Editing a minibinder against a newt Myb/SANT-like protein

The target is the Myb/SANT-like DNA-binding domain-containing protein of Pleurodeles waltl, possibly just one domain of it.

Target sequence: MSGERAPAFTAEELEKLVDGVLPQYTLLYGPPDKQVSTHQKKGIWRAITKEVRTLGVFDRRITHCRKRGENLRRWAGKMAEAHLGLASQ

Starting binder: MSEAVKKDKKEVEKKMAEISKKLEATRKKYGDGNLSLEEQAEKLKEQIDLLEEMKKLQPPGSAPHLVLRIALFLLRERHGKLERAVAAQ

The predicted pose of the binder on its target:
Amino acid sequence: MSGERAPAFTAEELEKLVDGVLPQYTLLYGPPDKQVSTHQKKGIWRAITKEVRTLGVFDRRITHCRKRGENLRRWAGKMAEAHLGLASQ
Amino acid sequence: MSEAVKKDKKEVEKKMAEISKKLEATRKKYGDGNLSLEEQAEKLKEQIDLLEEMKKLQPPGSAPHLVLRIALFLLRERHGKLERAVAAQ
Repeated sequence: MSGERAPAFTAEELEKLVDGVLPQYTLLYGPPDKQVSTHQKKGIWRAITKEVRTLGVFDRRITHCRKRGENLRRWAGKMAEAHLGLASQ
Repeated sequence: MSEAVKKDKKEVEKKMAEISKKLEATRKKYGDGNLSLEEQAEKLKEQIDLLEEMKKLQPPGSAPHLVLRIALFLLRERHGKLERAVAAQ
């Protein structure tokens, strides 16, 4: 069988993704003076993507993992605002 | 779906509703006015504790659990900043 569409991330893939993102959160998304360069961020995402790919579910690309991580981050912010009434920064 | 699973789902929904009421009570307790740094830290600690209880009710690896992991990471960082600001007064 040739050519499959990329499937949705599984729960296990998402868990691995979050495991990789949280220790690097400040370097990726923190204040500008605490973030790393674009080049260094790509290296962080490459390492996260490598870990996600070890699950053998699908050949995830760096951009897929980055976009999915950004989506999860957005949902977490929305949930915090909904439950807590926190203003966005 | 077995009777044990249906009963567990109903019990989880009941506990979720209780947590939501406590979150609302926390918002009312501290009101809409300007809070001191100490009050902000106390309110946030109460909110964090309630969201931790909410997370315990979610299956590990589920989307709600992962979103709560991220949200709690961010809220704990914010709480740490508040505590340092309180100490610096």

Every structure and binding effect described here is predicted by computation rather than measured.

The first mutant carries R78L. The binder's Arg78, on helix 3, only grazes the target's Leu86, Ala87 and Gln89. The edit is predicted to leave binding about the same. Leucine finds no steady partner, so it seems to trade a marginal contact for none. The starting design remains the template, the best design so far, on which each new mutant is built.

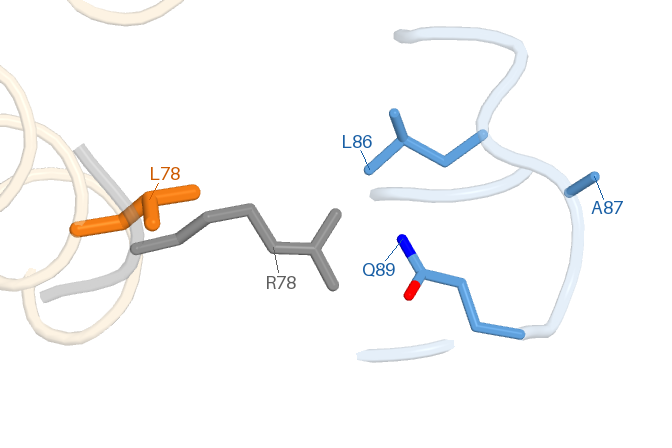
R78L near the target's Leu86, Ala87 and Gln89, with the old side chain in gray, the new one in orange and target residues in blue. In every panel, a dashed line is a polar contact in that particular model; the description keeps to bonds found in a majority of the models.

R69L changes a helix 3 arginine that rests on the target's Val18 and forms a salt bridge with its Asp19. This mutant is far less likely to bind, by the model, and is dropped. It cannot be placed on the target with confidence. Leucine has no charge to offer the aspartate, which suggests that the salt bridge helps anchor the binder.

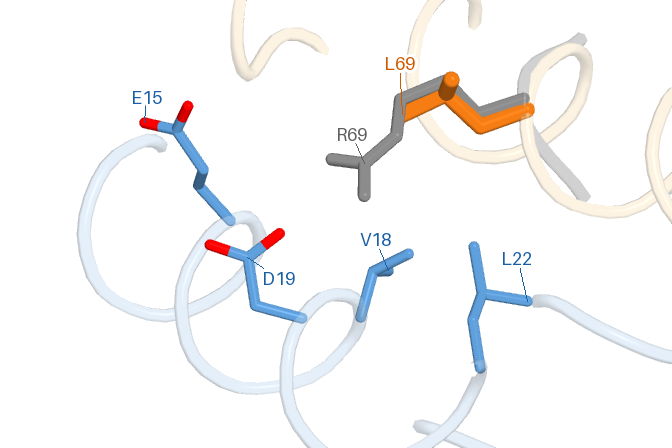
R69L with the target's Glu15, Val18, Asp19 and Leu22.

R78E returns to the arginine that brushes the target's Leu86, Ala87 and Gln89. It is predicted to strengthen binding greatly, and becomes the template. Glu78 lies against the target's Leu84. On binder helix 2, Leu44 replaces Gln47 and Leu51 against that leucine, while Gln47 moves onto the target's His83 and hydrogen bonds to its backbone. Since leucine at 78 changed little, the gain probably comes from glutamate itself and this repacking, beyond simply removing a positive charge.

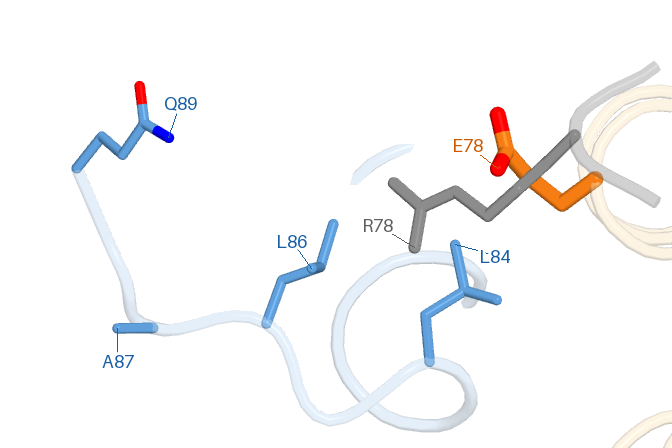
R78E with the target's Leu84, Leu86, Ala87 and Gln89.

F73H swaps the helix 3 ring that sits against the target's Leu22 and Tyr25. The effect is computed to be neutral, and the template stays. Histidine keeps both partners, while the binder's Leu66 reaches the target's Leu72 and its Ile70 reaches Tyr25. A smaller, more polar ring can apparently cover this patch too.

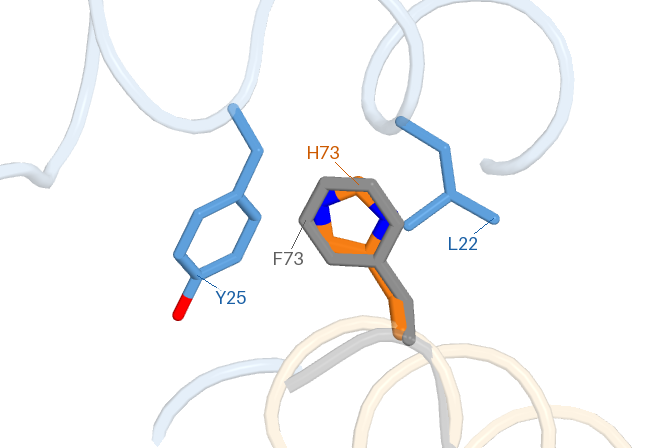
F73H with the target's Leu22 and Tyr25.

E3K reverses a charge at the start of helix 1, where the binder's Glu3 has no lasting target contact. It is expected to make little difference and is not kept. Lysine has no partner either, so charge here probably matters little.

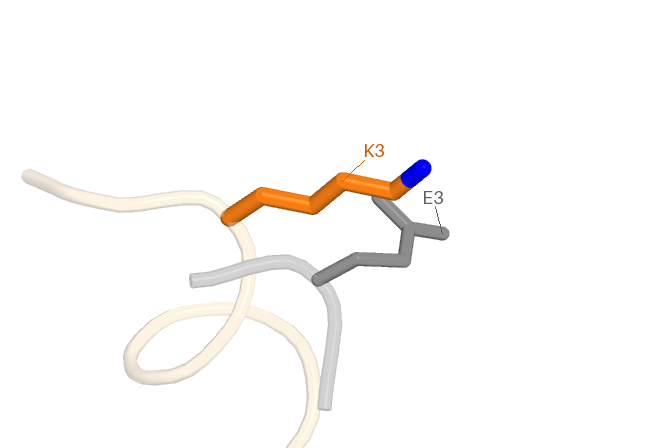
E3K, with no target residue close enough to draw.

In K7F+L68I, the binder's Lys7 on helix 1 starts out clear of the target, and its Leu68 on helix 3 leans on the target's Met79. The pair is computed to be unfavorable and is set aside. Phe7 touches nothing steadily, and Ile68 still meets Met79. The binder's Leu44 leaves the target's Leu84, and Gln47 slides there from His83. An exposed phenylalanine or a beta-branched residue in a helix could each be costly, but their effects cannot be separated.

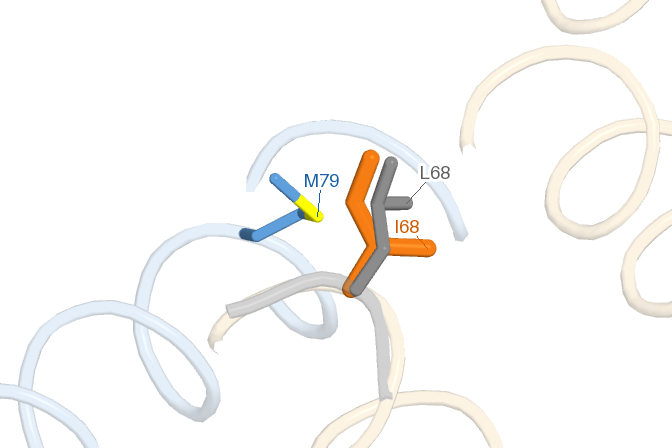
L68I with the target's Met79.

S20K alters a helix 1 serine with no steady hold on the target. Predicted binding hardly moves, so the template is unchanged. The longer lysine also stays out of the interface, which likely explains the indifference.

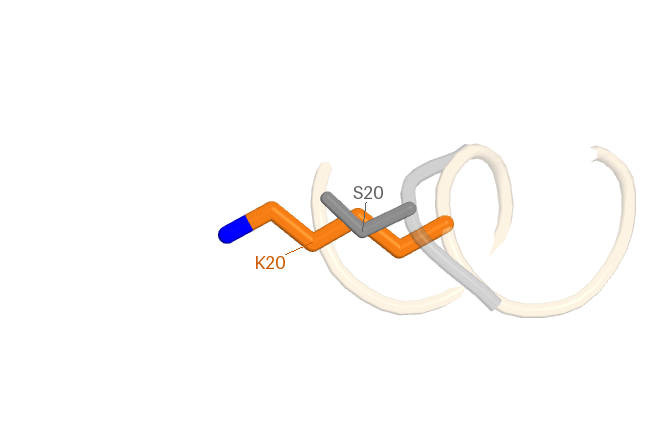
S20K, with no target residue near enough to show.

R69K+F73S edits both the arginine paired with the target's Asp19 and the ring on its Leu22 and Tyr25. Together they are predicted to weaken binding, and neither is kept. Lys69 preserves the salt bridge but shifts from the target's Val18 to Leu22. Ser73 scarcely reaches Leu22 and loses Tyr25, and a backbone hydrogen bond from the binder's Gly61 to the target's Glu15 disappears. Uncovering the tyrosine is a plausible cost, though lysine may share the blame.

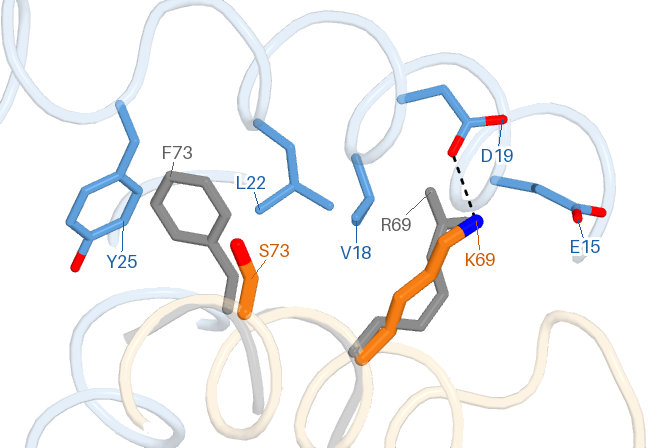
R69K+F73S with the target's Glu15, Val18, Asp19, Leu22 and Tyr25.

A71L enlarges a helix 3 alanine that nestles against the target's Ala76 and Met79. The mutant is about as likely to bind as the template, by the model, and is not adopted. Leu71 touches the target's Met79 and Ala80 instead. The binder's Arg27, Gln47 and Leu51 meet the target's Leu84, while Leu44 lets go of it and Gln47 leaves His83. The interface seems to absorb the bulk by rearranging, with no net gain.

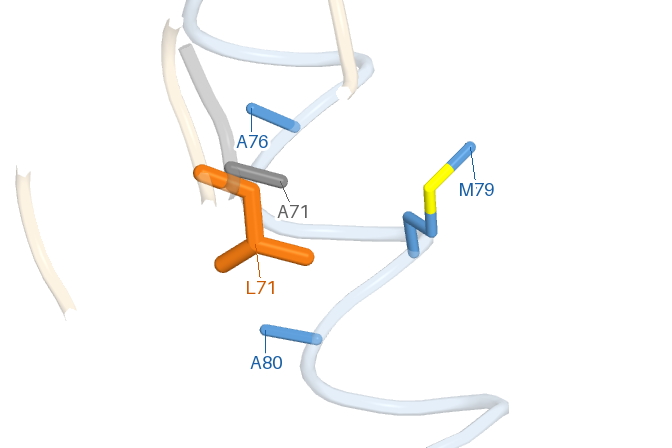
A71L with the target's Ala76, Met79 and Ala80.

F73N+E78D shortens the binder's ring on the target's Leu22 and Tyr25, along with its glutamate on Leu84. This combination is expected to hurt a great deal and is discarded. Asn73 holds only Leu22, and Asp78 has no steady contact despite keeping the charge. The binder's Leu44 also leaves Leu84. Both new side chains may simply be too short, although their shares of the loss are unknown.

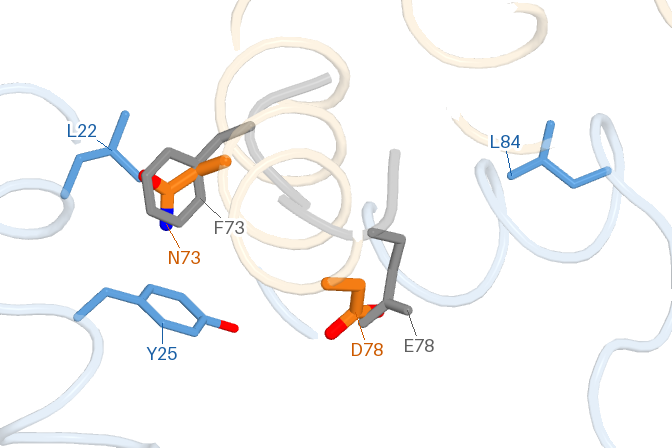
F73N+E78D with the target's Leu22, Tyr25 and Leu84.

L44K+L51F changes two helix 2 leucines, with Leu44 resting on the target's Leu84 and Leu51 on its His83. The model makes this mutant less likely to bind, so the template stands. Phe51 spreads across the target's Ala80, His83 and Leu84, but Lys44 loses contact and the binder's Gln47 gives up its hydrogen bond to His83. Lysine may be a poor partner for a leucine, or the new ring may crowd its neighbors.

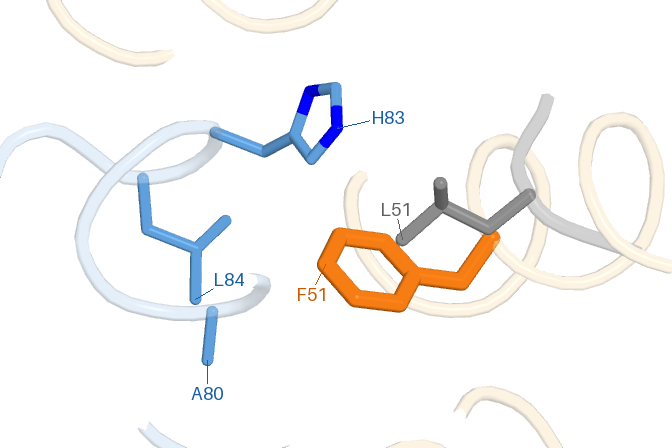
L51F with the target's Ala80, His83 and Leu84.

L44D+R69E puts acids in place of the binder's leucine on the target's Leu84 and its arginine on Val18 and Asp19. The result is computed to be strongly unfavorable, and is not carried forward. Asp44 makes no steady contact, and Glu69 sits near the like charge of Asp19. Repulsion replacing a salt bridge is a likely cause, possibly compounded by the lost hydrophobic contact at 44.

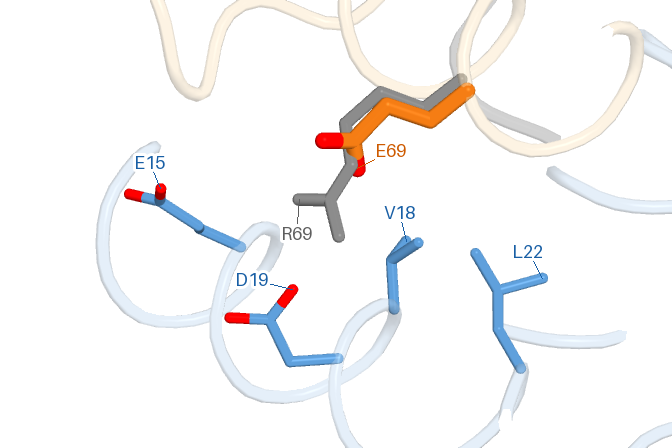
R69E with the target's Glu15, Val18, Asp19 and Leu22.

L23A trims a helix 1 leucine that only just reaches the target's His83. It is predicted to weaken binding, and the leucine stays. Alanine falls short of the target, and the binder's Gly61 loses its bond to the target's Glu15. Such small changes explain little, but Leu23 may also help hold the binder's helices together.

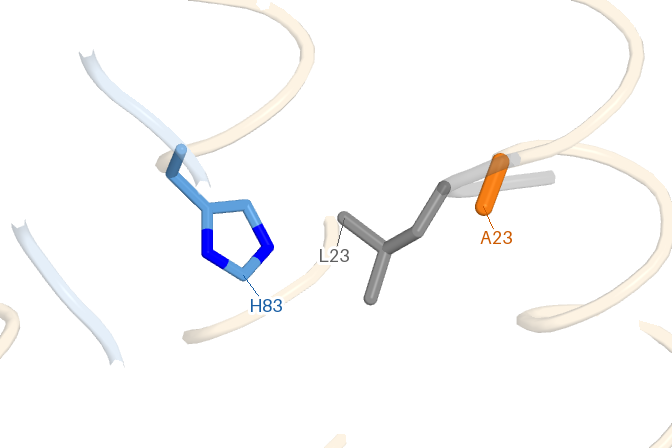
L23A with the target's His83.

L51V+L68K replaces the binder leucines that touch the target's His83 and Met79, respectively. The pair is expected neither to help nor to hurt, and the template stays. Valine still meets His83, and lysine still lies along Met79, presumably using the hydrocarbon part of its chain. The bond from the binder's Gly61 to the target's Glu15 vanishes here too, so it appears dispensable.

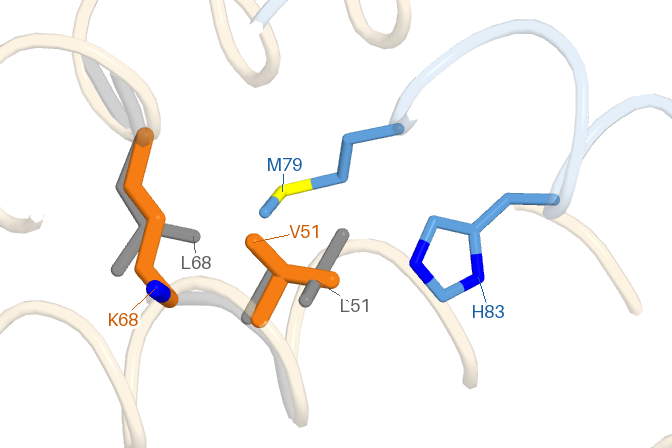
L51V+L68K with the target's Met79 and His83.

L51T puts threonine where the binder's leucine meets the target's His83. By the model, binding becomes much less likely, and the edit is rejected. Thr51 touches the target's Leu84 instead, the binder's Leu44 loses that residue, and Gln47 moves its hydrogen bond from the backbone of His83 to that of Leu84. Similarly shaped valine was tolerated alongside L68K, which points to the polar hydroxyl as the problem.

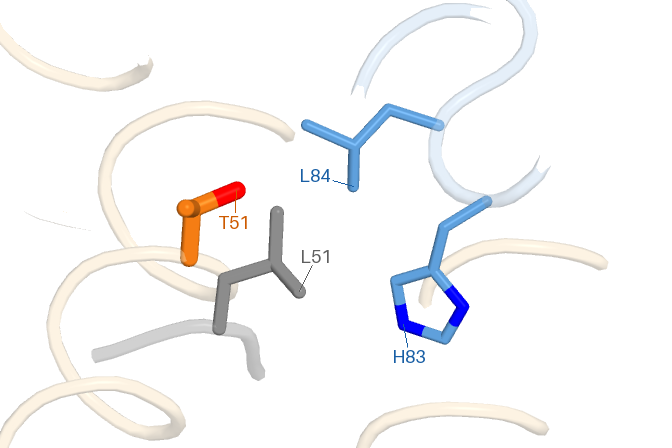
L51T with the target's His83 and Leu84.

In Q47H+L74I, the binder's Gln47 starts against the target's His83, bonded to its backbone, and Leu74 on helix 3 lies on the target's Tyr25 and Ala80. The pair is predicted to strengthen binding and becomes the template. His47 hydrogen bonds to His83, and Ile74 keeps both of leucine's partners. The histidine pairing or a snugger isoleucine could be responsible, as neither edit is tested alone.

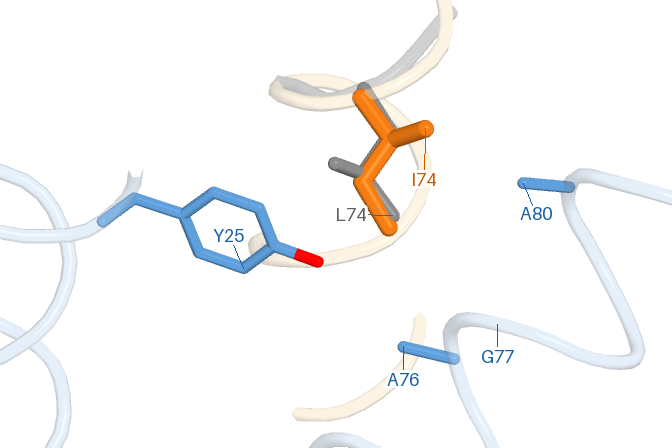
L74I with the target's Tyr25, Ala76, Gly77 and Ala80.

K15V edits a helix 1 lysine that has no steady target contact. The change is computed to be favorable and joins the template. Val15 has no partner either, but the start of helix 1 now engages: the binder's Val5 packs against the target's Arg68 and Trp75, and its Asp8 forms a salt bridge with that arginine. The Gly61 bond to the target's Glu15 is lost. The benefit seems indirect, perhaps through a change in how helix 1 sits.

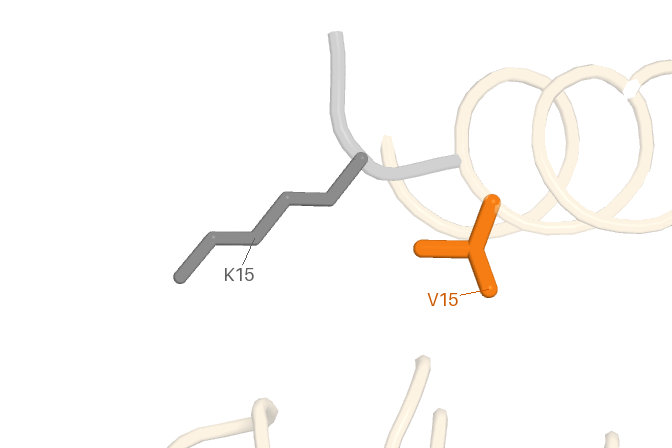
K15V, with the old binder laid onto the new pose and no target residue close enough to draw.

R69M replaces the binder's arginine, still paired with the target's Asp19, with a long uncharged side chain. It is expected to hurt badly, and arginine stays. Met69 settles on the target's Leu22, the salt bridge is gone, and the binder's Val5 and Asp8 lose their hold on the target. As with leucine, hydrophobic bulk appears to be no substitute for the positive charge.

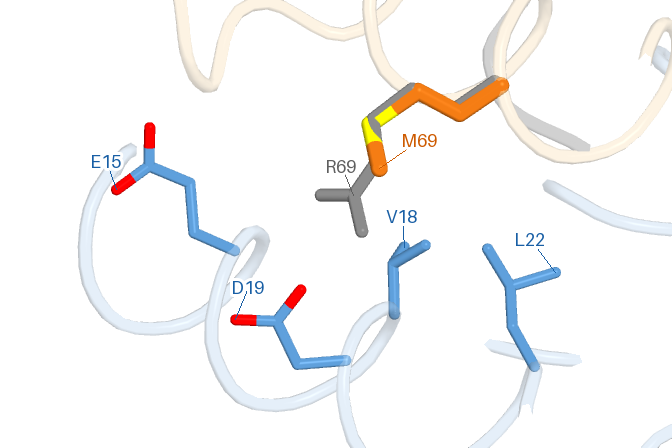
R69M with the target's Glu15, Val18, Asp19 and Leu22.

The best design overall carries K15V+Q47H+L74I+R78E. It has a confidently modelled interface and is predicted to bind far better than the starting design.

Final binder: MSEAVKKDKKEVEKVMAEISKKLEATRKKYGDGNLSLEEQAEKLKEHIDLLEEMKKLQPPGSAPHLVLRIALFILREEHGKLERAVAAQ

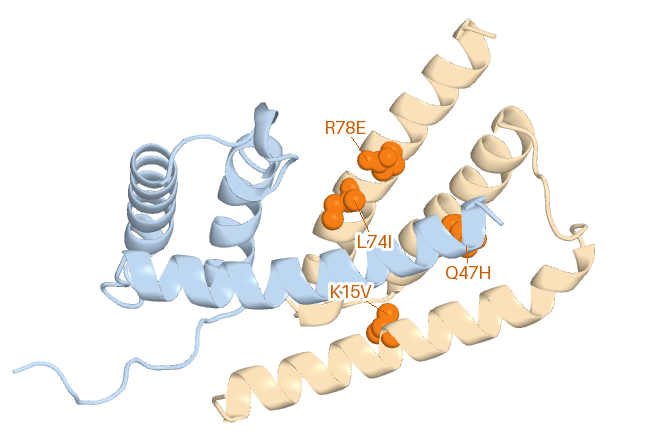
The whole final complex, with the target in pale blue, the binder in pale orange and the side chains that differ from the start as orange spheres.

The predictions favor a binder whose helix 3 lays hydrophobic side chains at 66, 67, 70, 71, 74 and 75 across the target's Leu14, Val18, Leu22, Tyr25, Leu72, Ala76, Met79 and Ala80. Beside them, they favor arginine at binder position 69 for the target's Asp19, and a ring at 73, phenylalanine or histidine, over Leu22 and Tyr25.

Around the target's His83 and Leu84, the favored binder has glutamate at 78, leucine at 44 and a nonpolar residue at 51, with histidine at 47 and isoleucine at 74 supported only as a pair. On helix 1, the predictions prefer leucine at 23 and valine at 15, the latter accompanying the arrival of Val5 and Asp8 at the target's Arg68 and Trp75.

The clearest things to avoid are an uncharged residue at binder position 69 and threonine at 51. An acid at 69, a charge at 44, a small polar residue at 73 and aspartate at 78 also look unfavorable, though each appears only alongside another edit.